Single mutations in an antibody Fv directed at a PII protein

Target, nitrogen regulatory protein PII from Ignavibacterium: MKKLEIIIESVERKKVCRILDEVGVKGYSIIDDIQGRGKTGPKYAQDLSNILKSSLIIVVDEDETIQKAIDKLKEVFKYYSGKMFLSDVKVIE

Starting Fv: VH: EVQLVQSGAEVKKPGESLKISCKGSGYTQDLGAIGWVRQMPGKGLEWMGIIFMITLRTRYSPSFQGQVTISADKSITTAYLQWSSLKASDTAMYYCARVDYELEPWVLALWGQGTLVTVSS VL: DIVMTQTPLSSPVTLGQPASISCRSSQSLVDSFGDNQLSWLQQRPGQPPRLLIYEASNRFSGVPDRFSGSGAGTDFTLKISRVEAEDVGVYYCMQGKQVQITFGGGTKVEIK

The site comprised a helix running from R13 to V23, the following loop (G24 to K26), I30, and a second segment from D61 to K72. Binder residues are marked heavy or light and numbered sequentially along each chain; unmarked residues belong to the target. All structures and outcomes described here were model predictions, and none came from experiment.

In the starting Fv, CDR-H2 lay against the loop and the second segment. CDR-H3 faced the charged residues K14, R18, D21 and E22, and the light chain covered the area around K14. Each step introduced one mutation into the template, the best design up to that point, and was compared with it.

1. The heavy Y101H variant was at parity with the template in predicted affinity. This CDR-H3 tyrosine had rested against D21 and E22, whereas the smaller histidine reached only E22. A polar ring with partial coverage appeared to be an adequate substitute, and the template was unchanged.

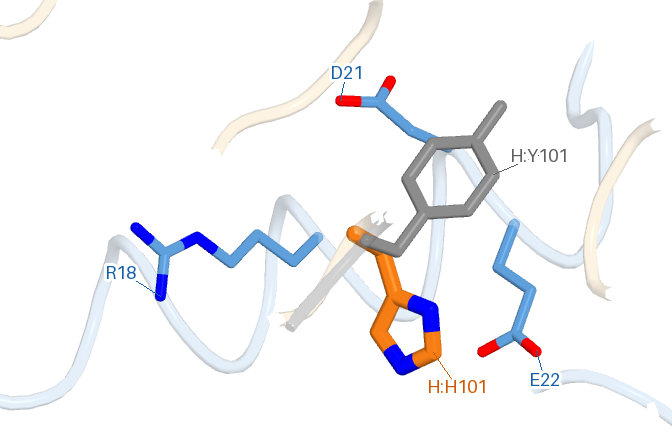
Heavy Y101H beside R18, D21 and E22, with the old side chain in gray, the new one in orange and target residues in blue. Dashes in these pictures mark polar contacts in a single prediction; the text follows the consensus of the predictions, so the two can differ.

2. Heavy R57Q was predicted to disfavor complex formation. The CDR-H2 arginine had formed a salt bridge with D61, hydrogen-bonded to T65 and the G24 backbone, and lain against T65 and the like-charged K26. Glutamine could not be placed reliably, so the structural cause remained uncertain. Arginine was retained.

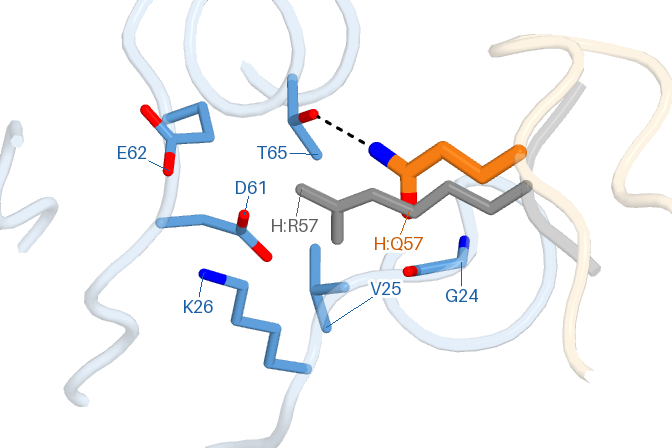
Heavy R57Q with G24, K26, D61 and T65 of the target.

3. For the heavy Y101R variant, computed affinity held steady. Packing against D21 and E22 gave way to a salt bridge with E22, and heavy R59 gained a hydrogen bond to the V25 backbone. The new positive charge also sat near K72, which, together with the lost packing, may have offset these additions. The mutation was not kept.

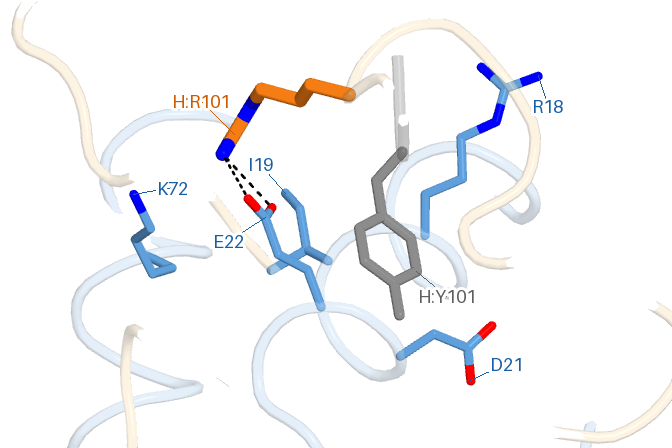
Heavy Y101R among R18, D21, E22 and K72.

4. Heavy Y101F gave a gain in predicted affinity and entered the template. Phenylalanine lay against D21 and E22 just as tyrosine had, and the only other change brought heavy D30 near the like-charged E22. The contacts therefore did not explain the gain. One possibility is that the tyrosine hydroxyl had been partly shielded from water without finding a hydrogen-bond partner.

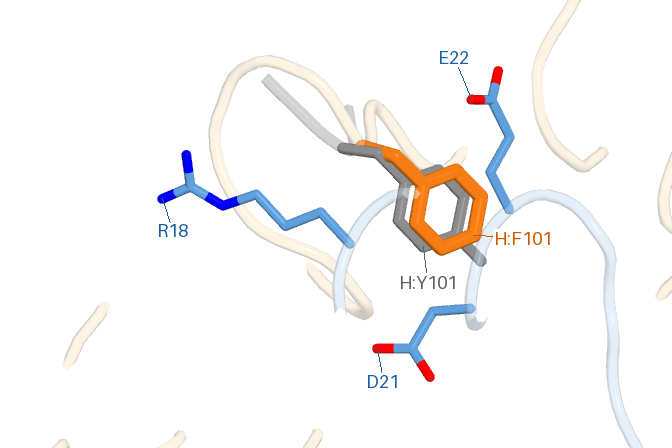
Heavy Y101F next to R18, D21 and E22.

5. Light F33I was expected to hinder complex formation and was set aside. The CDR-L1 phenylalanine had spanned R13, K14, C17 and I30, but isoleucine met only K14. Hydrophobicity alone seemed insufficient here, probably because a short, branched side chain could not cover the same surface as a flat ring.

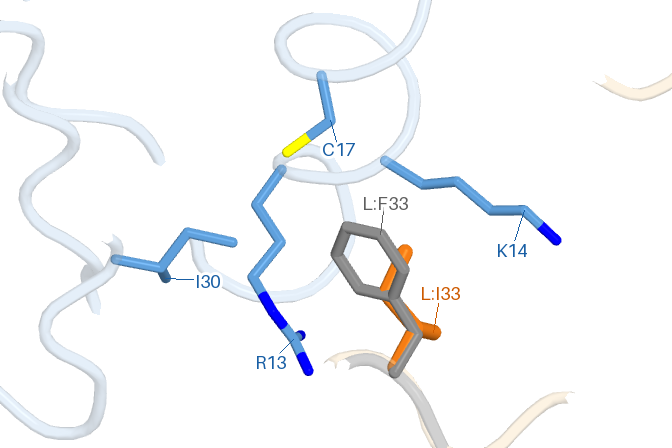
Light F33I with R13, K14, C17 and I30.

6. For the heavy E104P variant, modelled affinity was essentially unchanged. The CDR-H3 glutamate had made salt bridges with K14 and R18, while proline only grazed R18. These ion pairs may have contributed little net energy, as is common where water competes for the charges. The template stayed as it was.

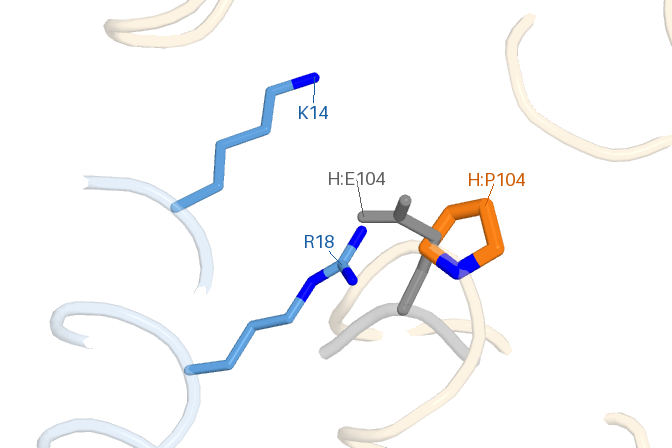
Heavy E104P alongside K14 and R18.

7. The heavy F101K variant showed a loss of predicted affinity. Lysine gave up the ring's packing against D21 and E22 and approached K72 without pairing with either acid. Among other shifts, heavy L103 lost its backbone hydrogen bond to R18. Lost packing and charge repulsion were plausible causes, and phenylalanine was retained.

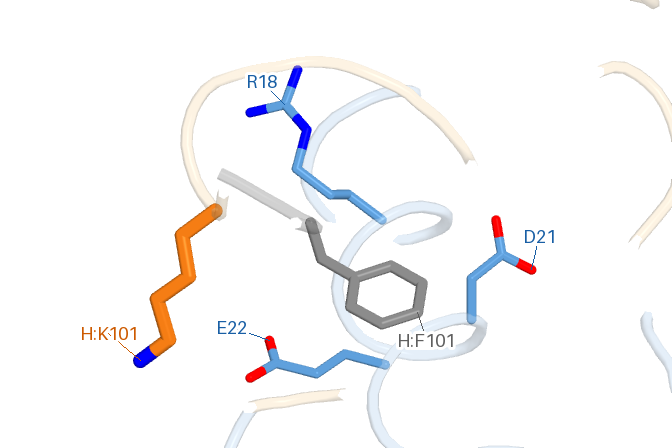
Heavy F101K shown with R18, D21 and E22.

8. Heavy I54Y was predicted to leave complex formation unaffected. The CDR-H2 isoleucine had touched E22, V23, K68 and K72. Tyrosine kept the last three and added a hydrogen bond to the K68 backbone. The position apparently had room for a ring, but the exchange was about even and was not adopted.

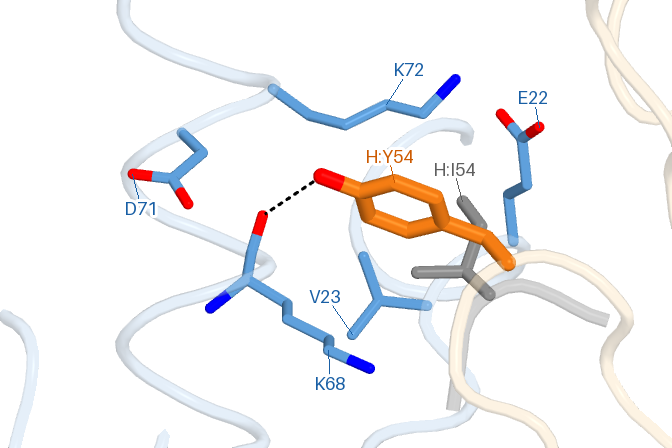
Heavy I54Y amid E22, V23, K68 and K72.

9. For the heavy E104G variant, computed affinity improved, and the mutation joined heavy Y101F in the template. Both salt bridges, to K14 and R18, disappeared, leaving marginal contact with R18. Heavy L103 lost its backbone hydrogen bond to R18, and heavy D30 lost both its salt bridge with K72 and its unfavorable proximity to E22. These changes did not readily account for the gain. Since proline had removed the same charge without benefit, the backbone freedom of glycine may have let the loop settle more comfortably.

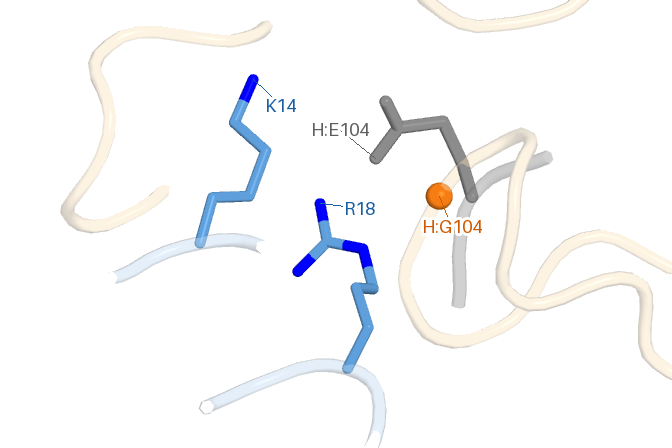
Heavy E104G with K14 and R18 of the target.

10. Heavy F52N produced a large loss of predicted affinity and was discarded. The CDR-H2 phenylalanine had covered V23 and G24, whereas asparagine hydrogen-bonded to the E22 backbone. Although some contacts formed elsewhere, heavy I54 lost its packing against V23 and K72, and heavy T55 lost its hydrogen bond to the V23 backbone. The ring probably both covered the flat surface at G24 and held its neighbors in register.

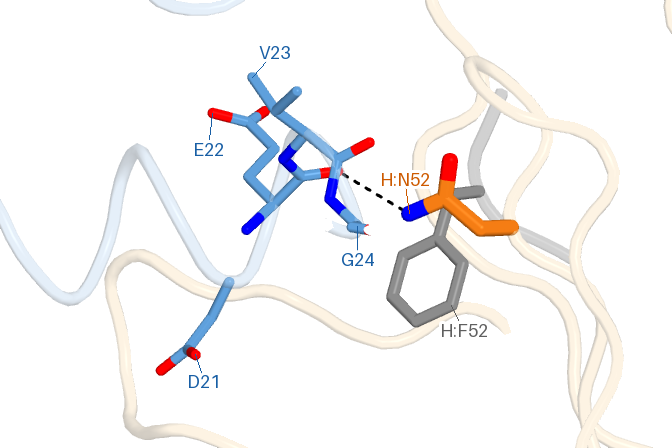
Heavy F52N beside the target stretch from D21 to G24.

11. Heavy R57L was expected to have little effect on complex formation. Leucine gave up the D61 salt bridge and the hydrogen bonds to G24 and T65, and only brushed V23, G24 and T65. Heavy R59 took over bonding to the G24 backbone, and heavy D30 again lay near E22 and paired with K72. The new bonds may have compensated, though it was unclear why leucine was tolerated when glutamine, in an earlier template, was not. The mutation was not carried forward.

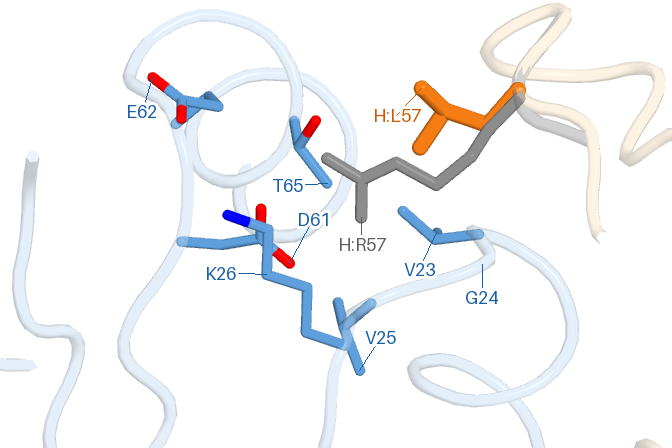
Heavy R57L with V23, G24, D61 and T65.

12. For the heavy G32H variant, predicted affinity stayed level. The CDR-H1 glycine had scarcely reached E22, while histidine lay against it and formed a hydrogen bond. Heavy D30 also came close to E22, and this repulsion or the cost of desolvation may have cancelled the benefit. Glycine remained in the template.

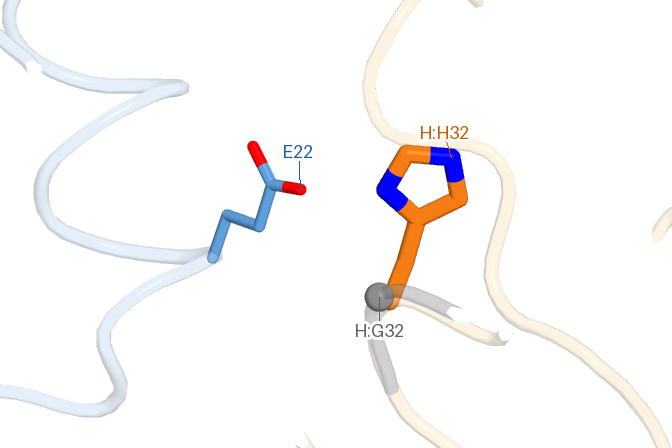
Heavy G32H next to E22.

13. The heavy W106S variant matched the template in modelled affinity and did not replace it. The CDR-H3 tryptophan had leaned on D21, and serine made no persistent contact with the target. Despite its size, the indole seemed to add little at this acidic residue.

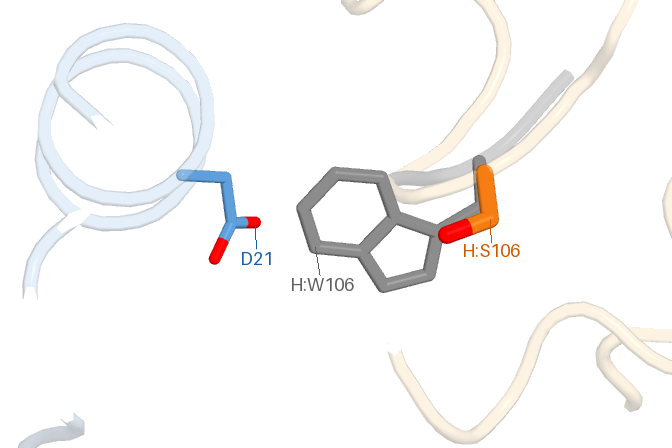
Heavy W106S together with D21.

14. Heavy R57H was predicted neither to favor nor to disfavor complex formation. Histidine lost the D61 salt bridge but preserved the packing against T65 and the hydrogen bonds to T65 and the G24 backbone. Heavy R59 again bonded to that backbone. Together with the leucine result, this suggested that the D61 ion pair was dispensable in this template, which was left unchanged.

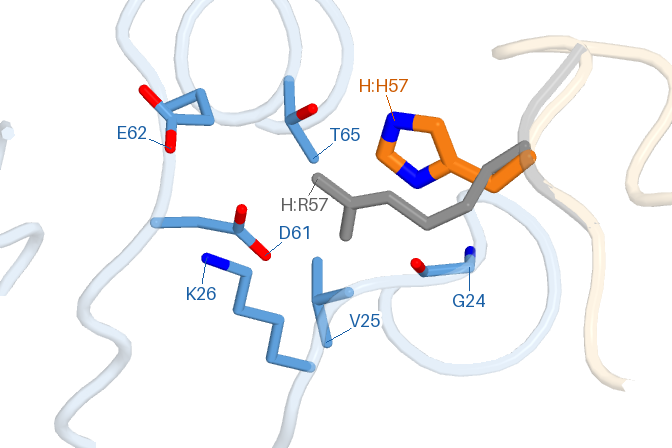
Heavy R57H among G24, K26, D61 and T65.

15. For the light F33K variant, computed affinity declined. Like isoleucine, lysine touched K14 but lost R13, C17 and I30. Heavy P105 also lost contact with R18, which gained a salt bridge with heavy E102. Two chemically different replacements had thus given up the same surface, pointing to a need for the broad ring, and phenylalanine was kept.

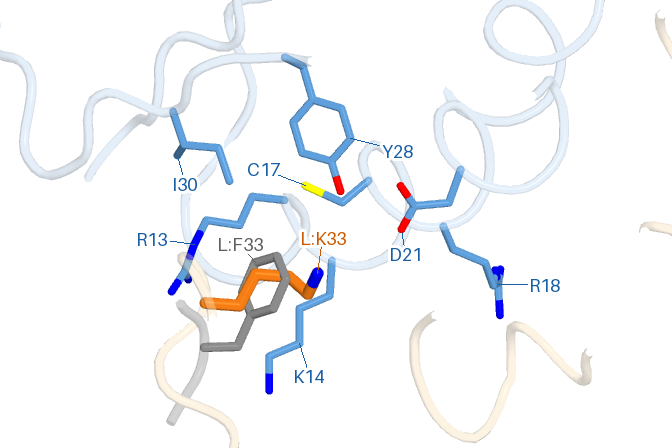
Light F33K with R13, K14, C17, R18 and I30.

16. Heavy T55E caused a steep loss of predicted affinity and was rejected. The CDR-H2 threonine had fitted among V23, T65 and K68 while hydrogen-bonding to the V23 backbone. Glutamate formed a salt bridge with K68 and a hydrogen bond with T65, and heavy R59 gained bonds to the V25 and K26 backbones. However, both V23 contacts were lost, as was the packing of heavy R57 against T65. The added polar contacts apparently could not replace a compact hydrogen-bond donor in this niche.

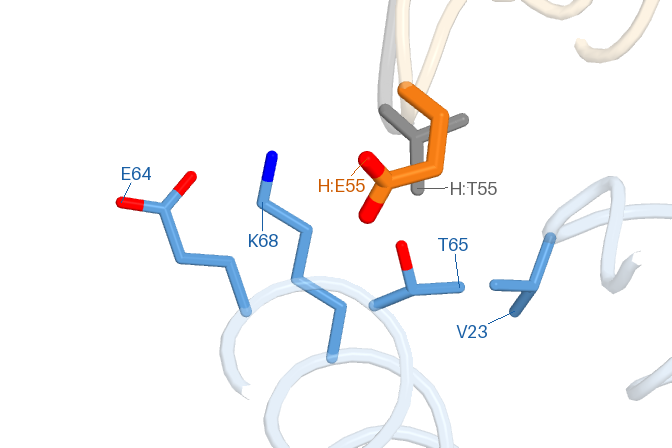
Heavy T55E amid V23, E64, T65 and K68.

17. Heavy P105Q was expected to leave complex formation much as it was. Glutamine retained the CDR-H3 proline's packing against R18 and added a hydrogen bond to D21. Heavy D30 and heavy R59 gained polar contacts, while heavy T55 lost touch with K68. That loss, or reduced loop rigidity, may have balanced the additions, and proline stayed.

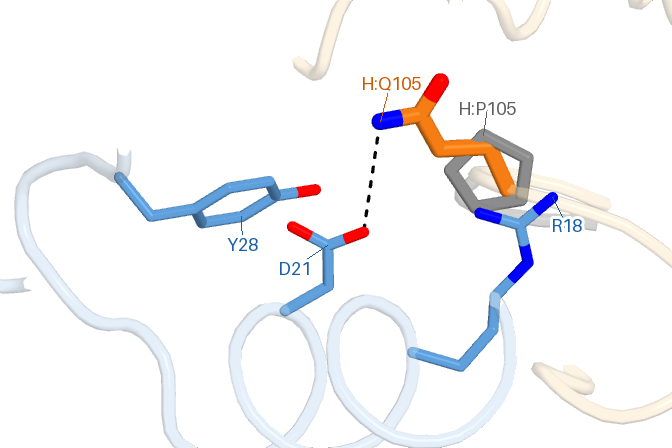
Heavy P105Q beside R18, D21 and Y28.

18. For the light D35E variant, predicted affinity held steady. Both acids formed a salt bridge from CDR-L1 to K14, whose flexible side chain presumably accommodated the extra methylene. The mutation was not adopted.

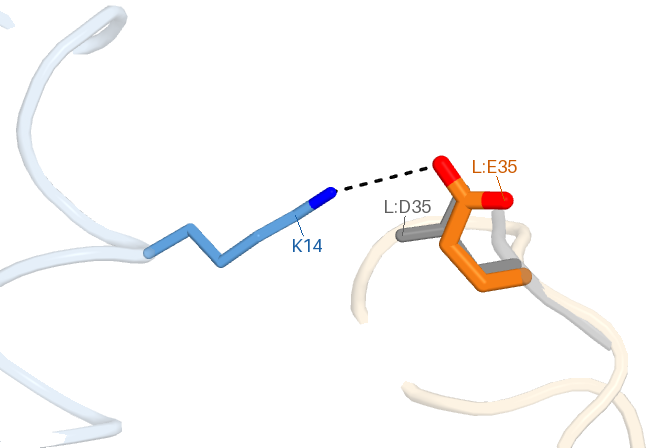
Light D35E with K14 of the target.

The best design carried heavy Y101F and heavy E104G. It was predicted to bind far better than the starting Fv, and its interface was modelled with confidence.

Final Fv: VH: EVQLVQSGAEVKKPGESLKISCKGSGYTQDLGAIGWVRQMPGKGLEWMGIIFMITLRTRYSPSFQGQVTISADKSITTAYLQWSSLKASDTAMYYCARVDFELGPWVLALWGQGTLVTVSS VL: DIVMTQTPLSSPVTLGQPASISCRSSQSLVDSFGDNQLSWLQQRPGQPPRLLIYEASNRFSGVPDRFSGSGAGTDFTLKISRVEAEDVGVYYCMQGKQVQITFGGGTKVEIK

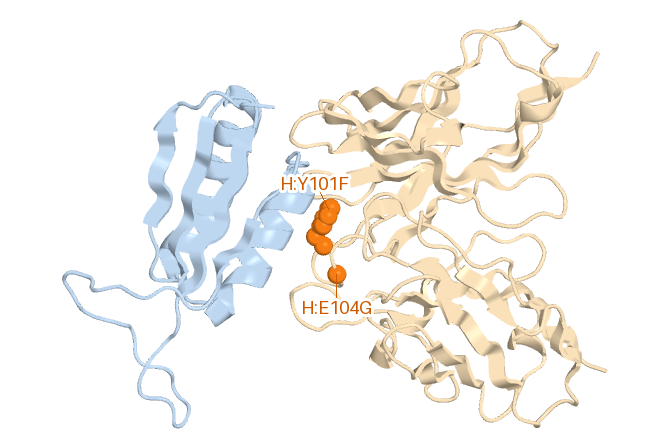
The final complex, with the target in pale blue, the binder in pale orange and side chains that differ from the start as orange spheres.

Overall, the predictions favored three aromatic contacts and one small polar anchor. Phenylalanine was preferred at heavy 52 over V23 and G24, at heavy 101 against R18, D21 and E22, and at light 33 across R13, K14, C17 and I30. Threonine at heavy 55 supplied the anchor, bonded to the V23 backbone. Glycine was favored at heavy 104, possibly for its flexibility. There was more latitude at heavy 54 (isoleucine or tyrosine), heavy 57 (arginine, histidine or leucine) and light 35 (either acid), and heavy 32, 105 and 106 each tolerated the one replacement tried.

The predictions weighed most heavily against asparagine at heavy 52 and glutamate at heavy 55, both of which disturbed the fit around V23. They also disfavored lysine at heavy 101, isoleucine or lysine at light 33, and glutamine at heavy 57. Although the site was rich in charged residues, the models favored preserving close packing over adding salt bridges or hydrogen bonds.